# Nanobody substitutions against a Hymenoscyphus hydrophobin

The target is a hydrophobin from the fungus Hymenoscyphus, and the binder is a 125-residue nanobody.

Target sequence: MKHTIFLITTLAAWASASKQYCNTGTDGDGSCEKQGWNTFCCMNNPNEPDFQITRTVLDTSNAPNGFDNCGPGNNGKVSCCDPKEK

Starting binder sequence: QVQLVESGGGSVQAGGSLRLSCAASGYTSRPHIYGWFRQAPGKEREGVAALNKYTGATYYADSVKGRFTVSLDNAKNTVYLQMNSLKPEDTALYYCAAEAGGLEVTLDEEDYDYWGQGTQVTVSA

Backbone model:
């Protein structure tokens, strides 16, 4: 008789995800909005003007032209965030 | 913040038509769910029509179905409300509104985060 014990430890390193510094929003390809979110440009640089809103990045996305980088110097990433996050 | 500016209001005789415009602008996020609301004097504000920019889904209040059509011009980032077969009871201040995030179109004003200042529509008998 073989016994397999599944320990479901879905406790959530992902639940503690780091926030990034985001602008107030940018155009996307609609993939964020299909999930009920909005599209932002986000980066790890706390000192970039116009990128002063801390948000949890829930997914990555693309601009309408297919580019996945954004912001000054293309240092940001097109990102999905919940605009109602506190 | 998103800025919403309505235009196209005015006076028209019953049976006439008007098209309202709502231009969305600013350096802020691009909402994808838009709604039209109206408030007649002495009444509560009510939902009229809603649209999801990416799915094309629309929803209308029963009082305007078949007479009003909501649409979008993506190039101009402008939402329209085409109002046909207007009646005196359509007289109201009409507002454009937008939701932050969201999955489904709704006529519940509590779901809307950004609001324009309104444009007056007056329908005379």
């Amino acid at each position: 008789m073989k016994h397999t014990i599944f320990l479901i430890t879905t406790l959530a390193a992902w639940a503690s995800a780091s926030k990034q510094y985001c602008n107030t929003g940018t155009d996307g390809d609609g993939s964020c909005e299909k999930q009920g979110w909005n599209t932002f440009c986000c980066m790890n640089n706390p000192n970039e003007p116009d990128f002063q809103i801390t948000r949890t990045v829930l997914d990555t996305s693309n601009a309408p032209n297919g580019f996945d980088n954004c912001g000054p110097g293309n240092n940001g990433k097109v990102s999905c965030c919940d605009p109602k996050e506190k | 913040q998103v800025q919403l500016v309505e235009s196209g209001g005015g006076s028209v005789q019953a049976g006439g038509s008007l098209r309202l415009s709502c231009a969305a602008s600013g350096y802020t996020s691009r909402p994808h769910i838009y709604g039209w609301f109206r408030q007649a004097p002495g009444k509560e504000r009510e939902g009229v029509a809603a649209l999801n920019k990416y799915t094309g889904a629309t929803y209308y209040a029963d009082s305007v179905k078949g007479r009003f059509t909501v649409s979008l011009d993506n190039a101009k980032n402008t939402v329209y409300l085409q109002m046909n077969s207007l009646k005196p009871e359509d007289t109201a201040l009409y507002y454009c509104a937008a939701e932050a995030g969201g999955l489904e179109v709704t006529l519940d004003e509590e779901d809307y985060d950004y609001w324009g200042q309104g444009t007056q529509v007056t329908v005379s008998a």

Numbering runs sequentially along each chain, without an antibody scheme. All structures and binding effects here are computed rather than measured.

The starting design uses all three CDR loops. In CDR1, Tyr27 and Ser29 hydrogen-bond to target Thr24, Thr28 rests against it, and Arg30 forms a salt bridge with target Asp27. His32 and, from CDR2, Tyr54 lie against target Glu33. In CDR3, Glu99 pairs with target Lys84, while Gly101 and Gly102 make backbone hydrogen bonds to target Asn38 and Gly36.

Each design is compared with the baseline, the best design so far. Substitutions always refer to the binder.

## Design 1: Tyr27Phe, Arg30Leu and Asp113Arg

Tyr27 bonds to target Thr24 through its backbone, Arg30 contacts target Thr26 and Asp27, and Asp113 in CDR3 grazes target Lys84. The interaction between the target and this variant is predicted to suffer. No reliable pose emerges. Leucine cannot keep the salt bridge, and Arg113 may repel the lysine, but these effects cannot be separated.

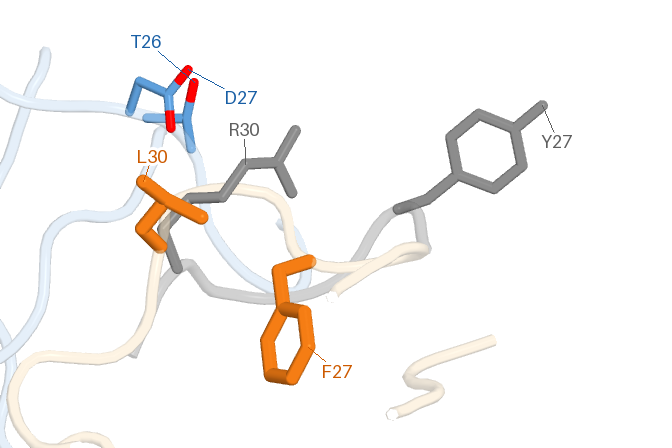
Arg30Leu and Tyr27Phe laid onto the earlier pose near target Thr26 and Asp27, with old side chains gray, new ones orange and target residues blue. Dashes in these pictures mark polar contacts in a single prediction; the description keeps to bonds found in a majority of the models.

## Design 2: Tyr27Arg, Arg30Lys and Leu103Pro

The same CDR1 positions change together with CDR3's Leu103, which lies against target Gln35 and Gly36. The variant shows a predicted loss of affinity, and its placement is uncertain. Lysine preserves the charge at 30, but its shorter reach, the lost ring at 27 or proline's constrained backbone could each matter.

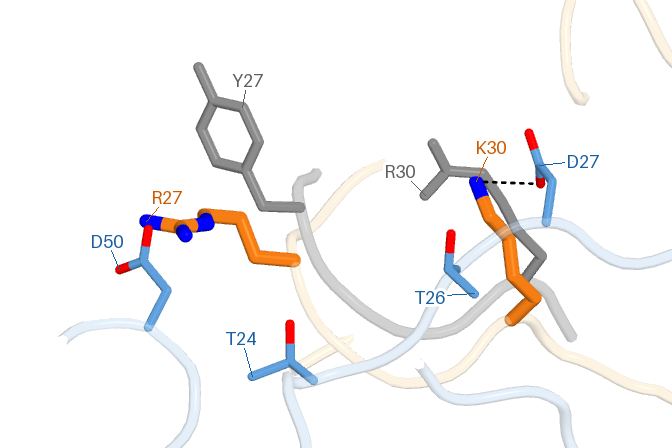
Arg30Lys and Tyr27Arg with target Thr24, Thr26, Asp27 and Asp50.

## Design 3: Tyr54His

Tyr54 rests on target Gly30 and Glu33. The computed verdict is an impaired binder, with no dependable pose. Histidine's smaller, more polar ring may cover this surface less well.

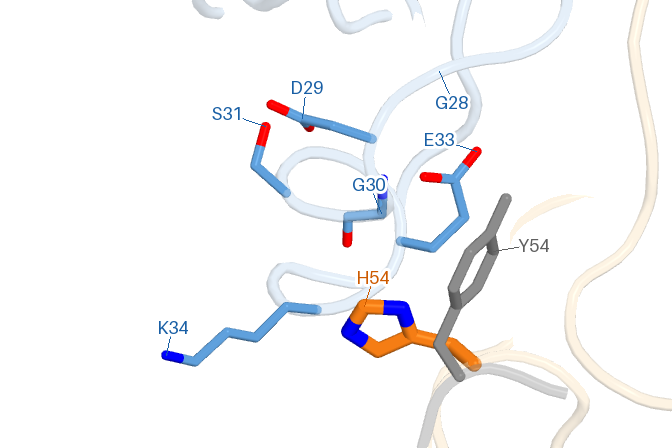
Tyr54His laid onto the earlier pose near target Gly30 and Glu33.

## Design 4: Tyr54Arg

The same tyrosine over target Gly30 and Glu33 becomes arginine. The interaction is expected to suffer, and the model cannot place the binder securely. A positive charge near glutamate looks attractive, but apparently does not replace a broad aromatic ring.

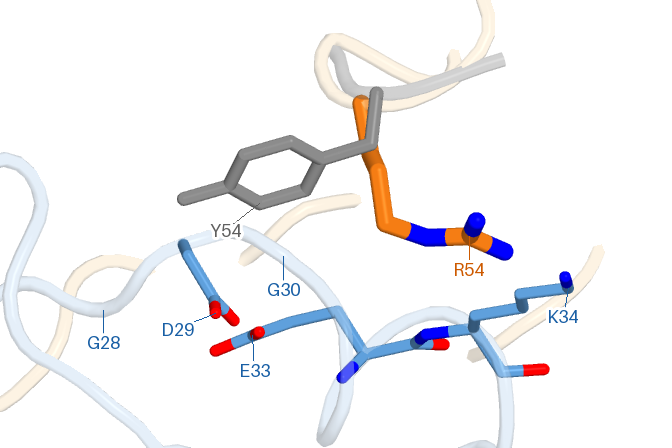
Tyr54Arg laid onto the earlier pose near target Gly30, Glu33 and Lys34.

## Design 5: Ser29Tyr

Ser29 makes a backbone-to-backbone hydrogen bond with target Thr24. Substituting tyrosine brings a predicted affinity gain. The bond survives, and the ring now lies against target Asn38, Phe40 and Pro83, probably burying surface that serine cannot reach. This design becomes the baseline.

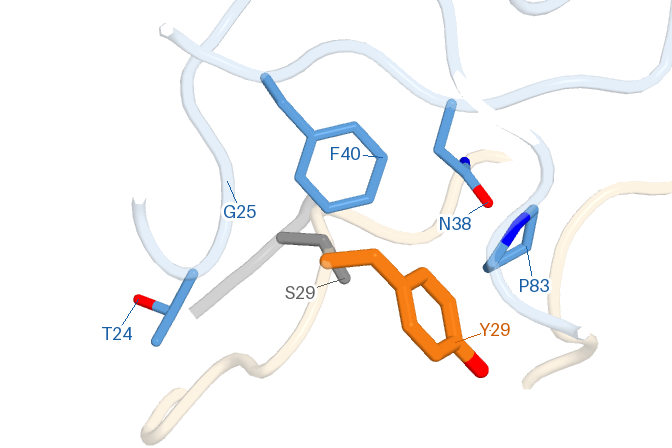
Ser29Tyr with target Thr24, Asn38, Phe40 and Pro83.

## Design 6: Leu103Ile

Leu103 sits against target Gln35 and Gly36. The predicted verdict is a severely impaired binder, lacking a trustworthy pose. Isoleucine has the same size but branches next to the backbone, which may disturb the loop beside Gly102.

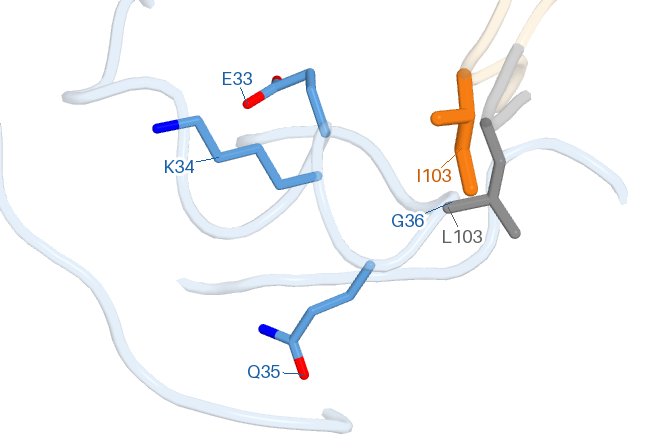
Leu103Ile with target Gln35 and Gly36.

## Design 7: Ala100Asn

In the current baseline, Ala100 of CDR3 touches target Pro83 and Lys84. The modelled interaction suffers with asparagine, and no convincing pose is found. In this arrangement, a larger polar group may be hard to accommodate. Ala100 stays.

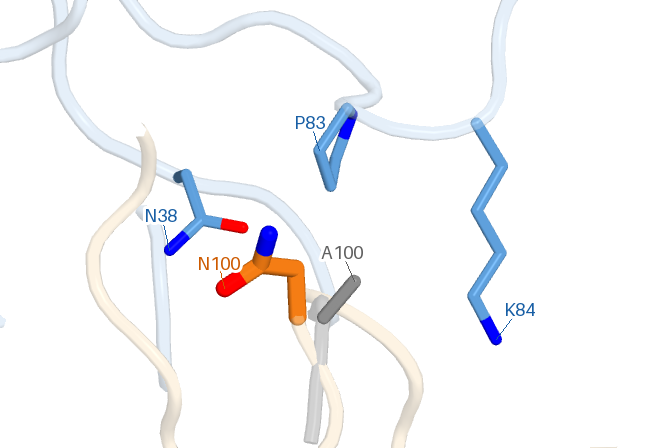
Ala100Asn with target Asn38, Pro83 and Lys84.

## Design 8: Tyr27Pro and Tyr29Ser

Both tyrosines make backbone bonds to target Thr24, and Tyr29 also covers target Asn38, Phe40 and Pro83. Predicted affinity falls, and the pose is unresolved. Restoring serine undoes the substitution of design 5, a likely cost, while proline's own contribution is unknown.

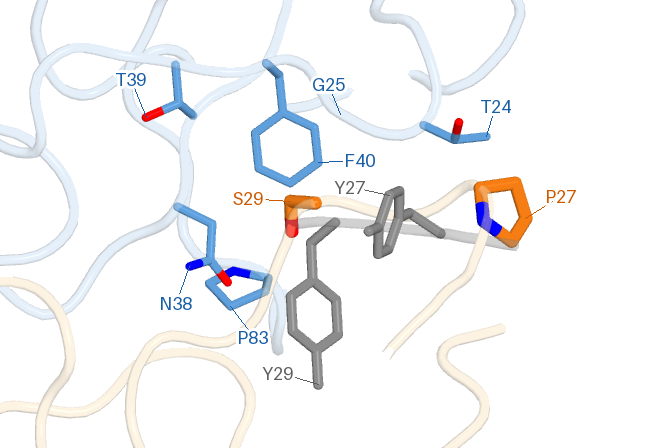
Tyr29Ser and Tyr27Pro with target Thr24, Asn38, Phe40 and Pro83.

## Design 9: Arg30Ser

Arg30 forms a salt bridge with target Asp27. The computed verdict is a strongly impaired binder that cannot be placed reliably. Serine is short and neutral, so the result suggests that this pose depends on the charge pair.

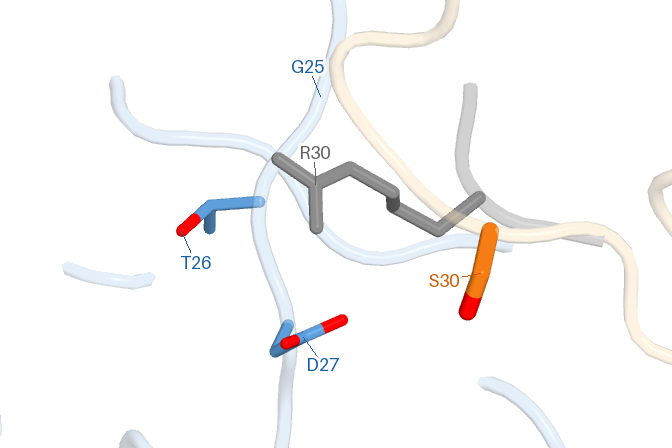
Arg30Ser laid onto the earlier pose near target Thr26 and Asp27.

## Design 10: Tyr27Ile, Arg30Tyr and Tyr54Asn

The old residues provide a backbone bond to target Thr24, the salt bridge to target Asp27, and contact with target Gly30 and Glu33, respectively. The interaction is predicted to suffer greatly, with no credible pose. Losing the salt bridge and the ring at 54 are both plausible causes.

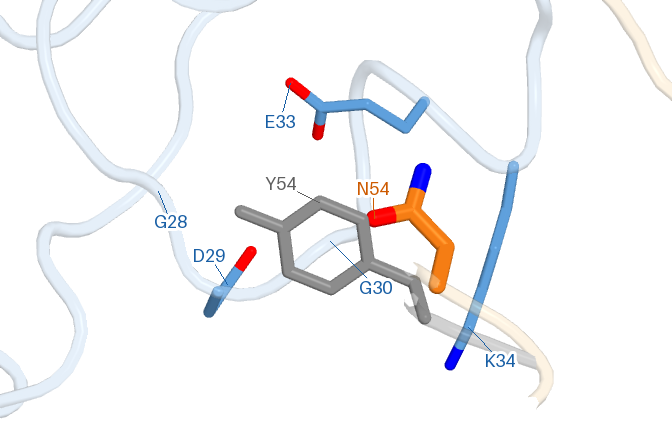
Tyr54Asn laid onto the earlier pose near target Gly30 and Glu33.

## Design 11: Pro31Ile, His32Asn and Ala100Asn

In CDR1, Pro31 has no lasting target contact and His32 leans on target Glu33. Ala100 touches target Pro83 and Lys84. The variant gains predicted affinity and becomes the baseline.

The pose shifts. Asn32 still touches target Glu33 and now hydrogen-bonds to target Asn38 and the backbones of Glu33 and Trp37. Asn100 rests on target Pro83 and makes a backbone bond to Lys84, while Ile31 stays out of steady contact. Tyr27 and Tyr29 release target Thr24, and Tyr29 leaves target Asn38 and reaches Gly25, Thr26 and Asp27.

An amide both donates and accepts hydrogen bonds, which suits this stretch of target backbone. Still, no single substitution can take the credit. Ala100Asn alone is unfavorable in design 7, so its effect probably depends on its partners.

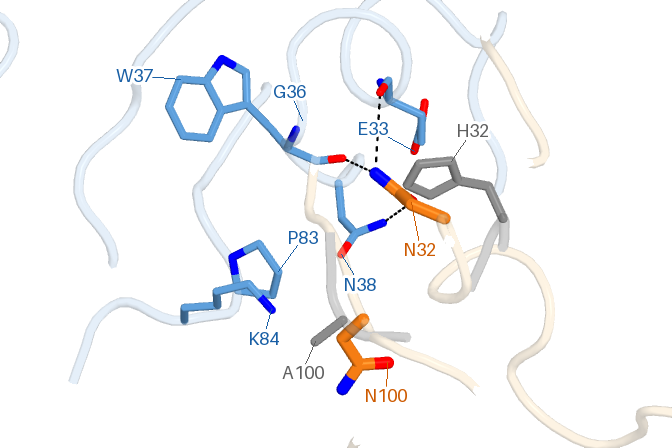
His32Asn and Ala100Asn with target Glu33, Trp37, Asn38, Pro83 and Lys84.

## Design 12: Thr55Asn

Thr55 in CDR2 has no persistent target contact. The predicted verdict is an impaired binder. Asn55 makes no steady contact either, though binder Arg30 loses its contact with target Phe40. Any effect is probably indirect, and the contacts do not explain it.

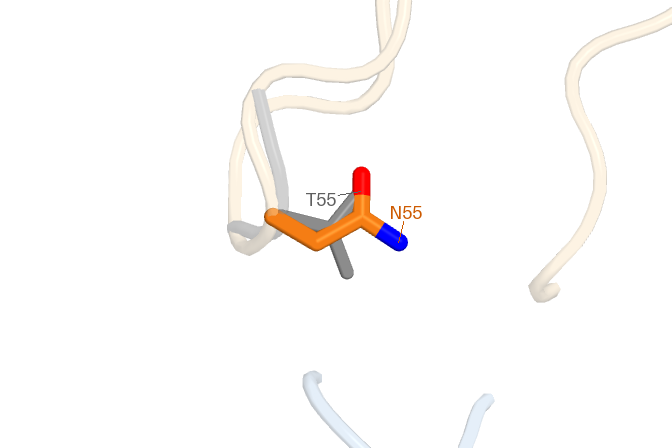
Thr55Asn with the old binder laid onto the new pose, where no target residue is close enough to be drawn.

## Design 13: Arg30Ser

In the shifted pose, Arg30 no longer pairs with target Asp27. It bonds to the backbone of target Thr24, makes a backbone bond to Asn38, lies against Asn38 and Phe40, and sits close to target Arg55. The interaction is predicted to benefit from serine, giving a new baseline.

Ser30 keeps the backbone bond to target Asn38. Tyr27 gains hydrogen bonds to target Asp27 and the Thr26 backbone, while Tyr29 trades target Gly25 and Thr26 for a bond to the Gly28 backbone. Relief of repulsion from target Arg55 is a likely reason. Compare design 9: the same substitution removes a salt bridge there, but a like-charge pairing here.

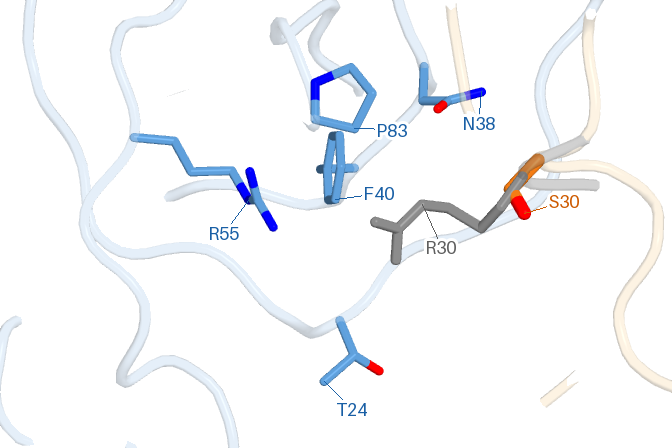
Arg30Ser with target Thr24, Asn38, Phe40 and Arg55.

## Design 14: Tyr54Phe and Gly102Leu

Tyr54 covers target Gly30, Glu33 and Lys34, and Gly102 bonds backbone to backbone with target Gly36. The predicted loss of affinity is large, and no pose is well supported. Leucine may crowd the close backbone approach, though the missing hydroxyl at 54 could also contribute.

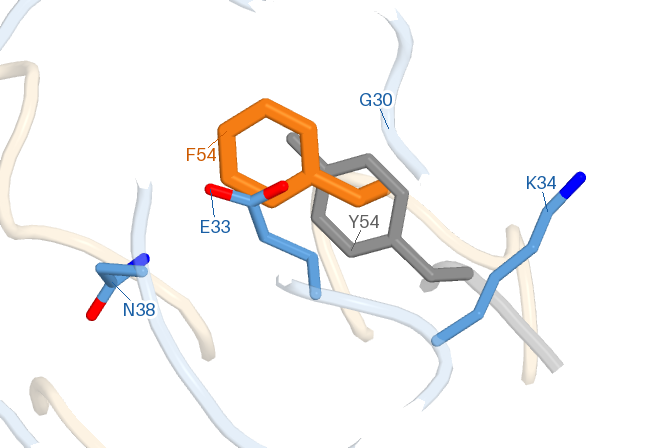
Tyr54Phe with target Gly30, Glu33 and Lys34.

## Design 15: Val105Pro and Asp111Glu

Neither of these CDR3 residues touches the target consistently. The computed verdict is an improved binder, which becomes the baseline. Pro105 remains without steady contact, and Glu111 only brushes target Lys84. The longer acid may reach toward the positive charge, or proline may stiffen the loop, but the contacts explain little.

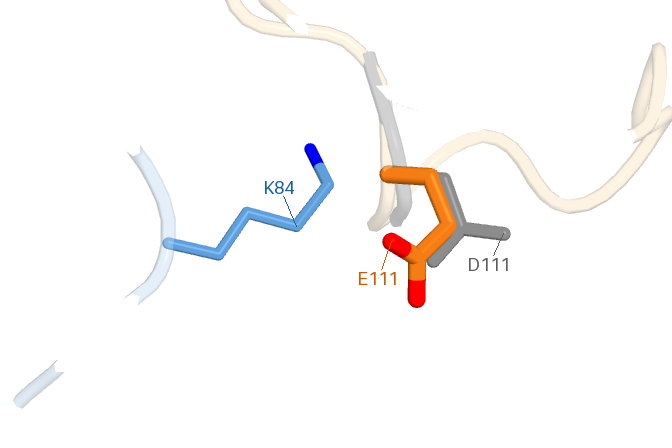
Asp111Glu with target Lys84.

## Design 16: Asn32Gly and Tyr54Met

Asn32 hydrogen-bonds to target Glu33, Trp37 and Asn38, while Tyr54 rests on target Glu33 and Lys34. The modelled interaction suffers badly, leaving no reliable pose. Glycine removes the amide and methionine removes the ring, so either could be responsible.

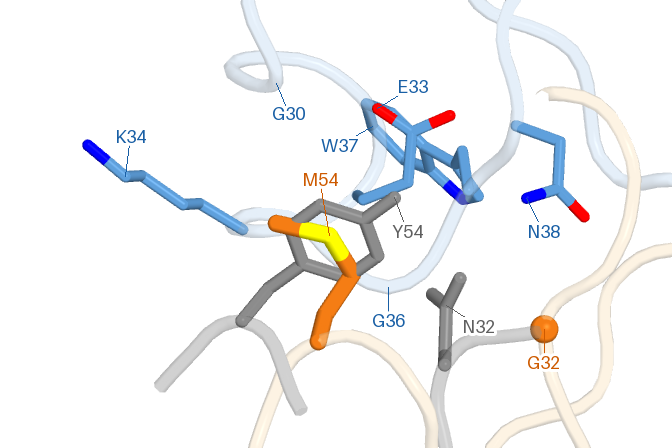
Asn32Gly and Tyr54Met with target Glu33, Lys34, Trp37 and Asn38.

## Design 17: Tyr29Met

Tyr29 now lies against target Asp27, Gly28 and Glu33, hydrogen-bonding to Glu33 and the backbones of Gly28 and Gly30. With methionine, predicted affinity drops. Met29 only skims target Asp27, Gly28, Glu33 and Asn38. Binder Tyr27 also loses its bond to target Asp27, although it gains contact with Thr26. This polar loop seems to favor a rigid ring tipped with a hydroxyl.

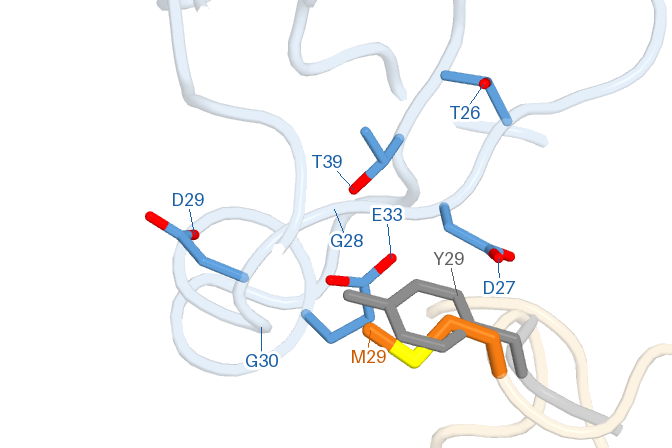
Tyr29Met with target Asp27, Gly28, Gly30 and Glu33.

## Design 18: Tyr27Phe, Tyr54Phe and Gly101Val

Tyr27 hydrogen-bonds to target Thr26 and Asp27, Tyr54 covers target Glu33 and Lys34, and Gly101 makes a backbone bond to target Asn38. The predicted verdict is a greatly impaired binder whose placement is uncertain. Phenylalanine cannot make tyrosine's hydroxyl bonds, and valine may obstruct the backbone contact, but neither effect is isolated.

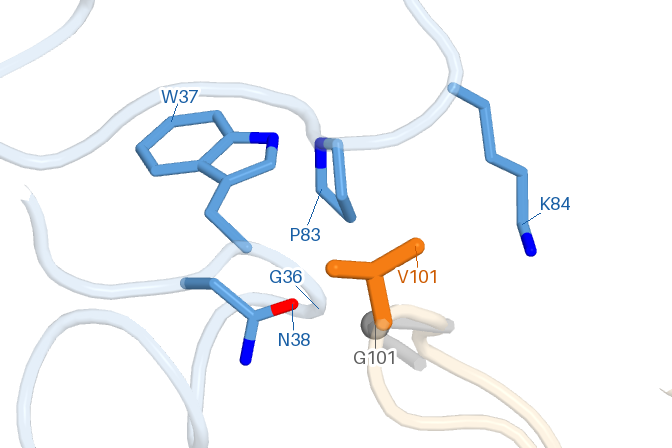
Gly101Val laid onto the earlier pose near target Gly36, Trp37 and Asn38.

## The final design

The best overall is design 15, carrying Ser29Tyr, Arg30Ser, Pro31Ile, His32Asn, Ala100Asn, Val105Pro and Asp111Glu. It is predicted to bind far better than the start, and its interface is modelled with confidence.

Final binder sequence: QVQLVESGGGSVQAGGSLRLSCAASGYTYSINIYGWFRQAPGKEREGVAALNKYTGATYYADSVKGRFTVSLDNAKNTVYLQMNSLKPEDTALYYCAAENGGLEPTLDEEEYDYWGQGTQVTVSA

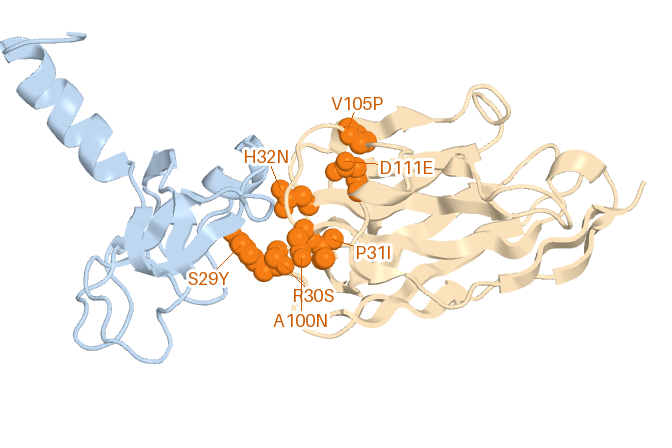
The final complex, with the target pale blue, the binder pale orange and side chains that differ from the start as orange spheres.

## What this target wants from a binder

The predictions favor polar, hydrogen-bonding side chains in CDR1. Tyr27 and Tyr29 engage the target loop from Thr26 to Gly30, with Tyr29 also reaching Glu33, and Asn32 links target Glu33, Trp37 and Asn38. Tyr29 outperforms both serine and methionine in direct comparisons, whereas positions 27 and 32 change only in combinations. In the final pose, position 30 favors small, neutral serine over arginine.

In CDR2, the predictions favor tyrosine at 54, against target Glu33 and Lys34. Every design replacing it fares worse, although only histidine and arginine are tested alone. In CDR3, the modelled interface uses Glu99 for a salt bridge to target Lys84, and glycines at 101 and 102 for backbone bonds to target Asn38 and Gly36.

The predictions argue against isoleucine at 103, asparagine at 55, a positive charge near target Arg55 and, less directly, bulk at those glycines. Each preference belongs to a particular pose, so reassess a residue's neighbors whenever the binder shifts.